Student: The target is the 4Fe-4S Wbl-type domain-containing protein from Allocatelliglobosispora scoriae.

Target sequence: MTDLSHPTKPPFDLADPPEDPPEACVDPVMWATARELLAEHEPVDGVCESCETTYLPCAGRLLADGGLQTACGVTAPTEEFWTHLMRIKAKKKAG

Starting minibinder: MSRKERIELLEAKLIIRLYTRSLVENGFSENIRGIVRYFLREMPRKNVREGIREAAKTLPKKAVEFIESILNEQ

Tutor: All structures and binding effects here are computed rather than measured.

Student: What does the binder swap E54F do?

Tutor: It is predicted to destabilize the complex. Both side chains touch target V29 from helix 3, but elsewhere binder R3 loses its salt bridge to target E49, and R17 and R21 lose some packing. The bulky ring may disturb neighboring contacts.

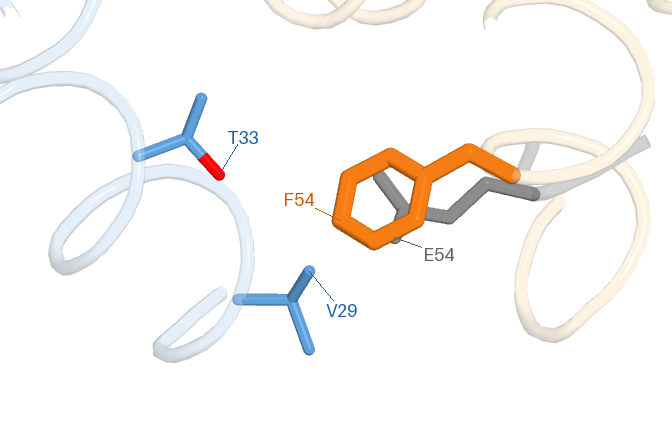
E54F beside target V29 and T33, with the old side chain gray, the new one orange and target residues blue. Here and below, any dashes link polar atoms that lie close in one sampled model; the description keeps to bonds found in a majority of the models.

Student: And Y19F, in helix 1?

Tutor: This swap is predicted to stabilize the complex. Either ring rests against target W82, so the gain may come from removing a hydroxyl that is costly to bury. The variant becomes the best design so far.

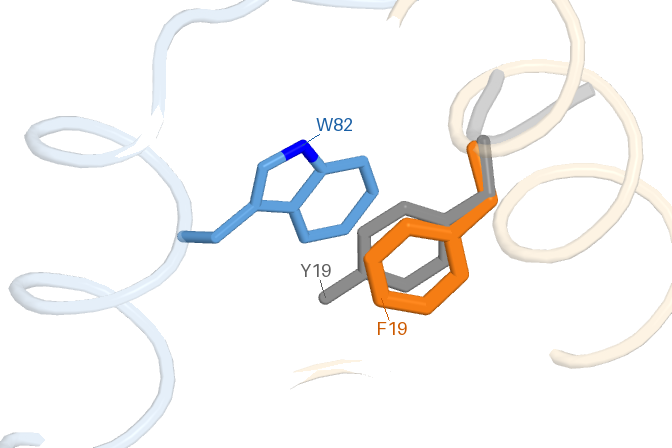
Y19F with target W82.

Student: What about adding L59K?

Tutor: The complex is predicted to be stabilized further. The leucine, in a binder loop, has no lasting target contact, whereas lysine forms a salt bridge with target D27, the likely source of the gain. Y19F/L59K is now the best design so far.

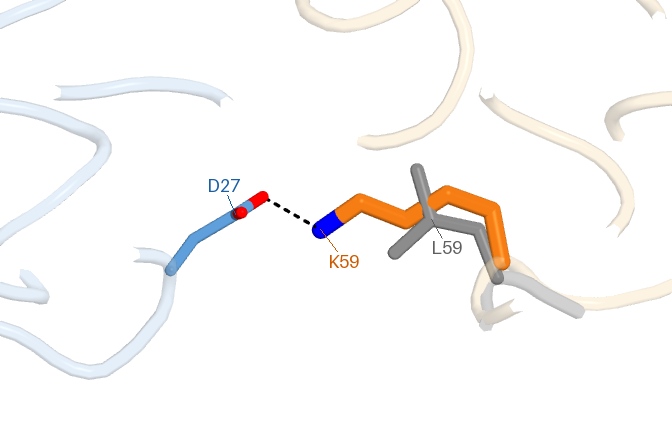
L59K with target D27.

Student: How does R17L compare with that?

Tutor: It is predicted to destabilize the complex. Arginine in helix 1 lies along target D27, V29 and M30 and pairs with D27's charge. Leucine retains only M30, suggesting that length and positive charge matter here. R17 stays.

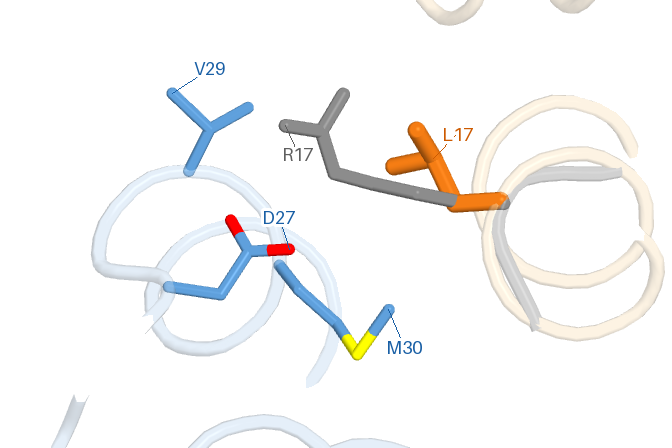
R17L with target D27, V29 and M30.

Student: What happens with K59G?

Tutor: A large destabilization is predicted. The salt bridge to target D27 disappears, as does binder R21's hydrogen bond to the target T70 backbone, although binder E11 gains contacts. Glycine may also loosen the loop.

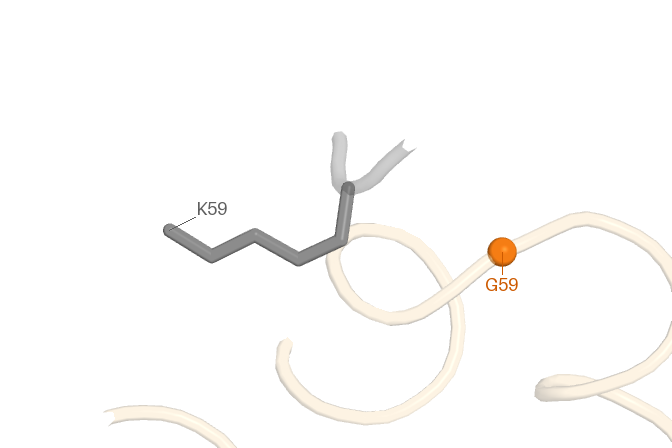
K59G, with the old binder laid onto the new pose and no target residue close enough to draw.

Student: And I32W, in helix 2?

Tutor: Predicted stability is about the same. Isoleucine touches target E79, and tryptophan reaches T78 and W82 as well. However, binder N26 and S29 lose hydrogen bonds to the target, perhaps cancelling the benefit. I32 stays.

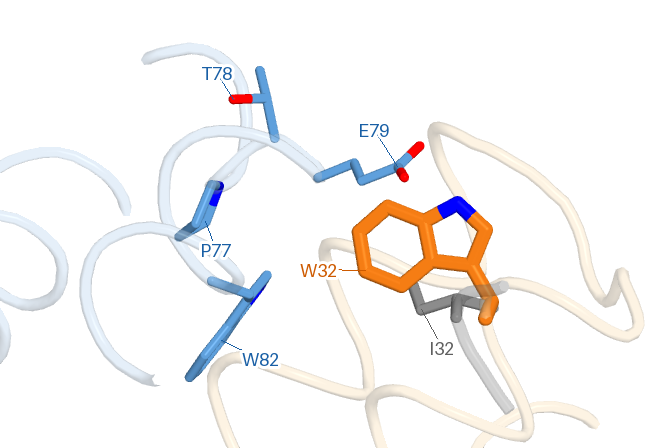
I32W with target P77, T78, E79 and W82.

Student: Does Y38L change anything?

Tutor: Little, according to the prediction, so it is not kept. Leucine meets target M86 from helix 2 just as tyrosine does, though binder F39 loses touch with target K89. The ring appears dispensable.

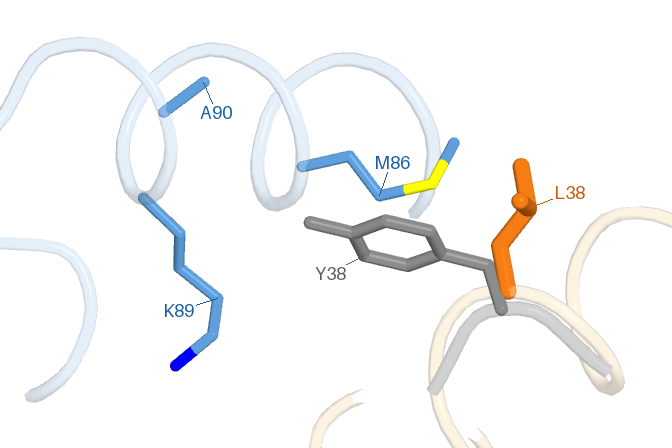
Y38L with target M86, K89 and A90.

Student: What about E54L?

Tutor: It is predicted to leave stability essentially unchanged. Leucine gives up the glutamate's contact with target V29, which therefore seems to contribute little. That fits phenylalanine's problem being bulk, though it is tested in an earlier design. E54 remains.

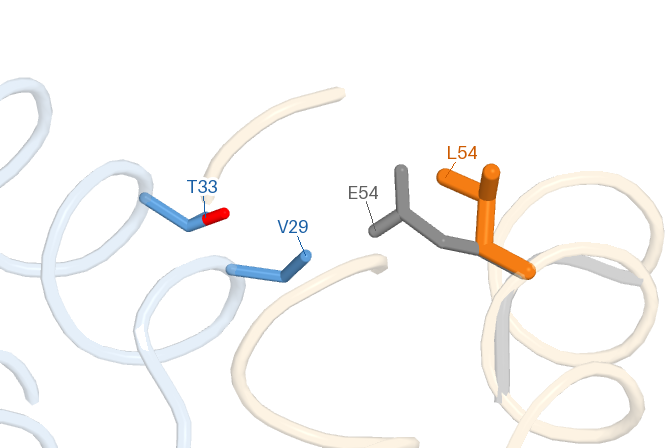
E54L with target V29 and T33.

Student: How does N26Y fare?

Tutor: The predicted effect is neutral. Asparagine in helix 1 hydrogen-bonds to the backbone of target P77; tyrosine bonds to the A76 backbone instead and lies against A76 and T78. Binder R21 loses its bond to target T70. It looks like an even trade, and N26 stays.

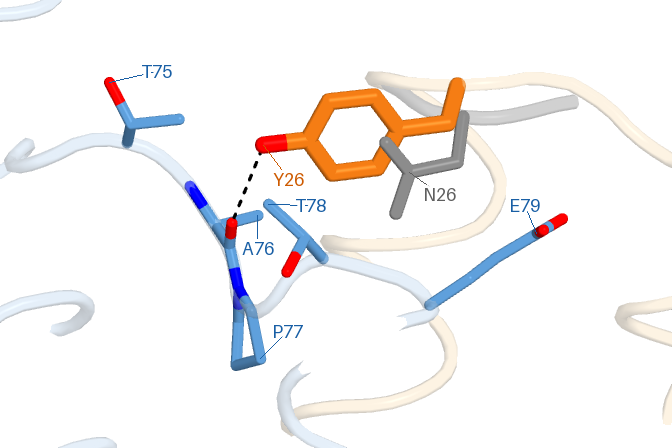
N26Y with target T75, A76, P77, T78 and E79.

Student: And R21S?

Tutor: The complex is predicted to be about as stable as before. Arginine in helix 1 leans on target T70 and hydrogen-bonds to its backbone, while serine only grazes M30, T70 and A76. That bond seems optional, but the swap earns no place.

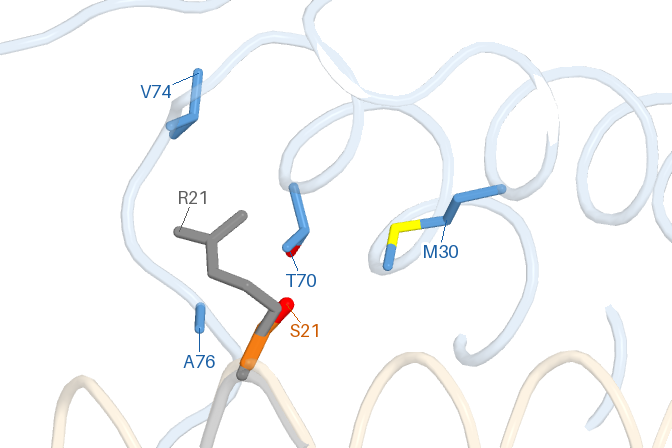
R21S with target M30, T70, V74 and A76.

Student: What does K13E do?

Tutor: It is predicted to destabilize the complex strongly. Lysine in helix 1 only brushes target T33 and glutamate has no persistent contact, so direct contacts do not explain it. Elsewhere, binder E11 loses its salt bridge to target K89. Reversing the charge may be unfavorable near acidic target residues such as E36.

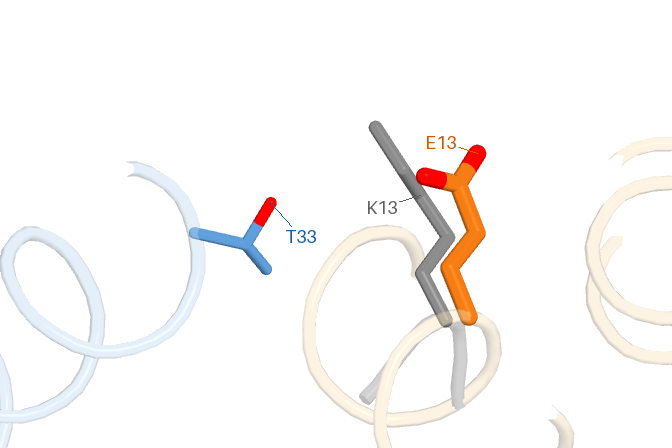
K13E with target T33.

Student: What about L18F?

Tutor: The prediction is a much less stable complex. Leucine in helix 1 nestles among target M30, G66, G67, T70, P77 and W82. Phenylalanine gains L63 but loses T70, and binder S22 loses its hydrogen bond to target W82. The rigid ring probably fits this hollow poorly.

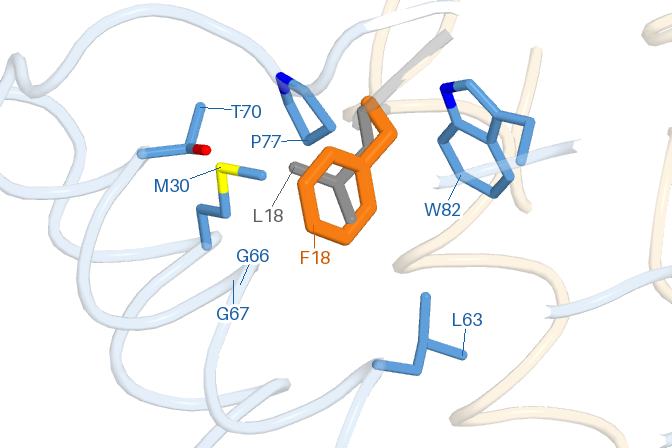
L18F with target M30, L63, G66, G67, T70, P77 and W82.

Student: And R3K, near the start of helix 1?

Tutor: No real change in stability is predicted. Both residues form a salt bridge with target E40, so either positive side chain seems adequate. R3 is retained.

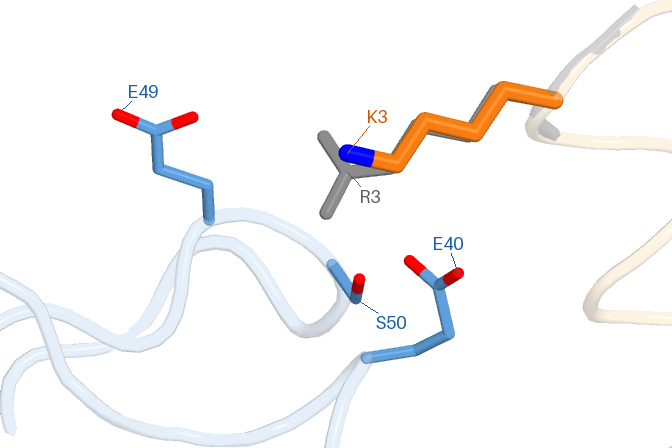
R3K with target E40, E49 and S50.

Student: How about Y38Q?

Tutor: Predicted stability holds level, and Y38 stays. Like leucine, glutamine preserves the contact with target M86 while binder F39 loses target K89. This position apparently accepts polar and nonpolar side chains alike.

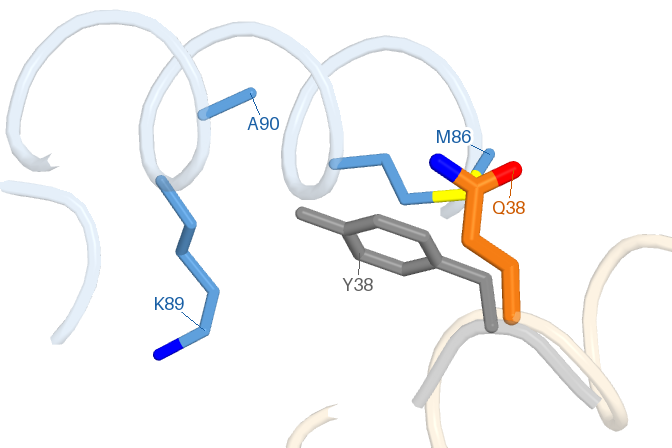
Y38Q with target M86, K89 and A90.

Student: What does F19Y do in the best design so far?

Tutor: Restoring the hydroxyl is predicted to destabilize the complex greatly. The ring still touches target W82, but binder F39 no longer does, and binder E11 loses its salt bridge to target K89. As with Y19F, the inference is that a fully nonpolar ring suits this spot.

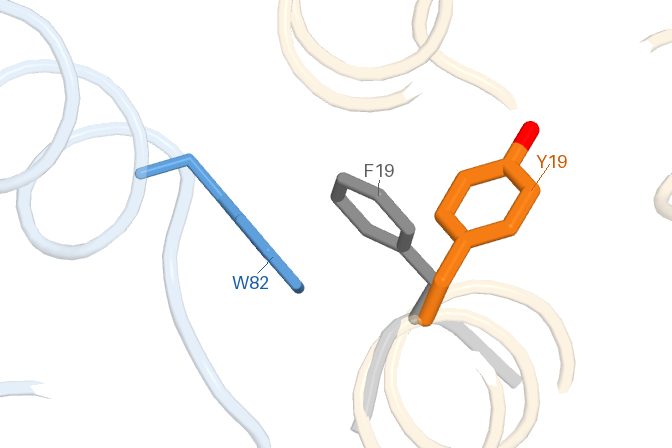
F19Y with target W82.

Student: And L14F?

Tutor: The complex is predicted to be sharply destabilized. Leucine in helix 1 sits against target A34, L37, L63 and G67, and phenylalanine adds M30 and T33. Yet binder L18 loses target G66, and binder E11 loses target K89. The larger group may wedge the helix out of position.

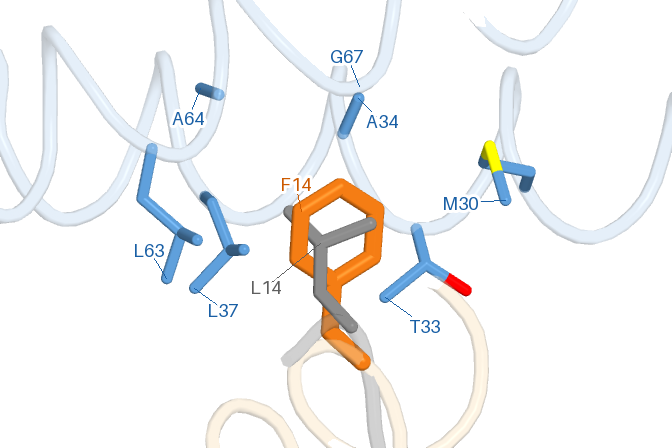
L14F with target M30, T33, A34, L37, L63, A64 and G67.

Student: What about K59I?

Tutor: It is predicted to destabilize the complex, though less than glycine does. Isoleucine makes no stable target contact, and the salt bridge to target D27 is gone. Lysine outperforms leucine, glycine and isoleucine here, which points to its charge.

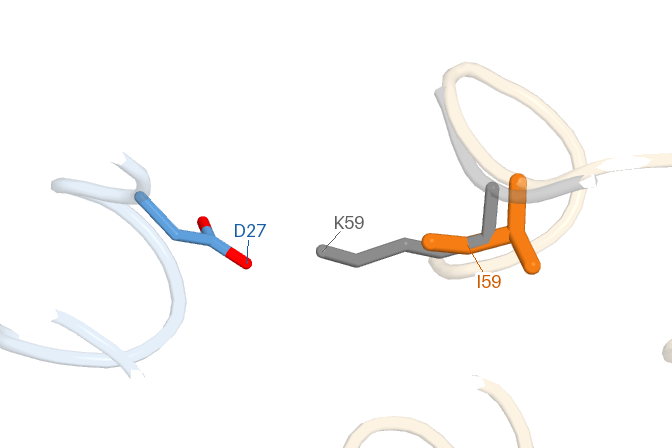
K59I with target D27.

Student: And I15V?

Tutor: The predicted stability hardly moves. Valine reaches target L63 and W82 from helix 1 just as isoleucine does, so the extra carbon seems unnecessary. The swap is not carried forward.

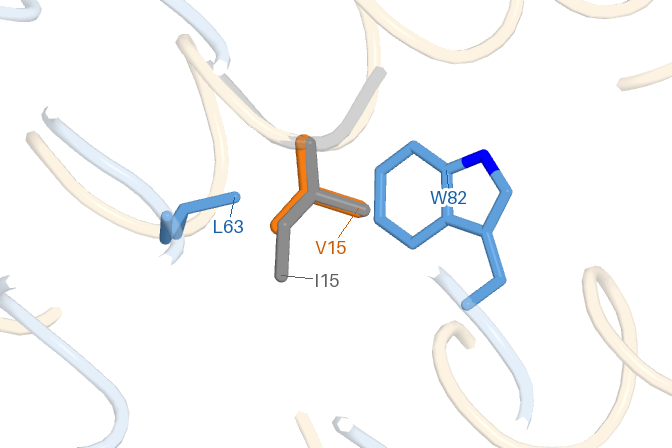
I15V with target L63 and W82.

Student: Which design is best overall?

Tutor: Y19F/L59K, which is predicted to stabilize the complex greatly relative to the start, with a confidently modelled interface.

Final sequence: MSRKERIELLEAKLIIRLFTRSLVENGFSENIRGIVRYFLREMPRKNVREGIREAAKTKPKKAVEFIESILNEQ

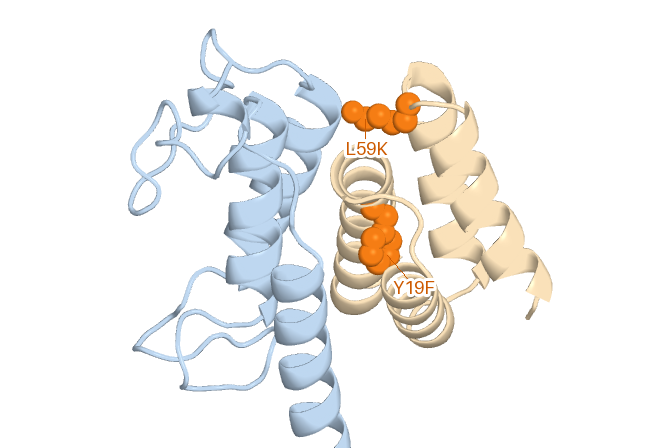
The final complex, with the target pale blue, the binder pale orange and side chains that differ from the start as orange spheres.

Student: So what does this target want from a binder?

Tutor: The predictions favor a snug nonpolar core on helix 1: leucine at binder 14 against target A34, L37, L63 and G67, leucine at 18 between target M30 and W82, and phenylalanine at 19 against W82. Binder I35 and F39 extend this patch over target W82 and M86, though neither is varied here.

Around the core, they favor positive charge: binder R17 and K59 for target D27, lysine over glutamate at 13, and arginine or lysine at 3 for target E40. Binder positions 15, 21, 26, 32 and 38 tolerate the swaps tried, without gaining from them.

The changes they disfavor are phenylalanine at 14, 18 or 54, a hydroxyl on the ring at 19, negative charge at 13, and removing either salt bridge to target D27.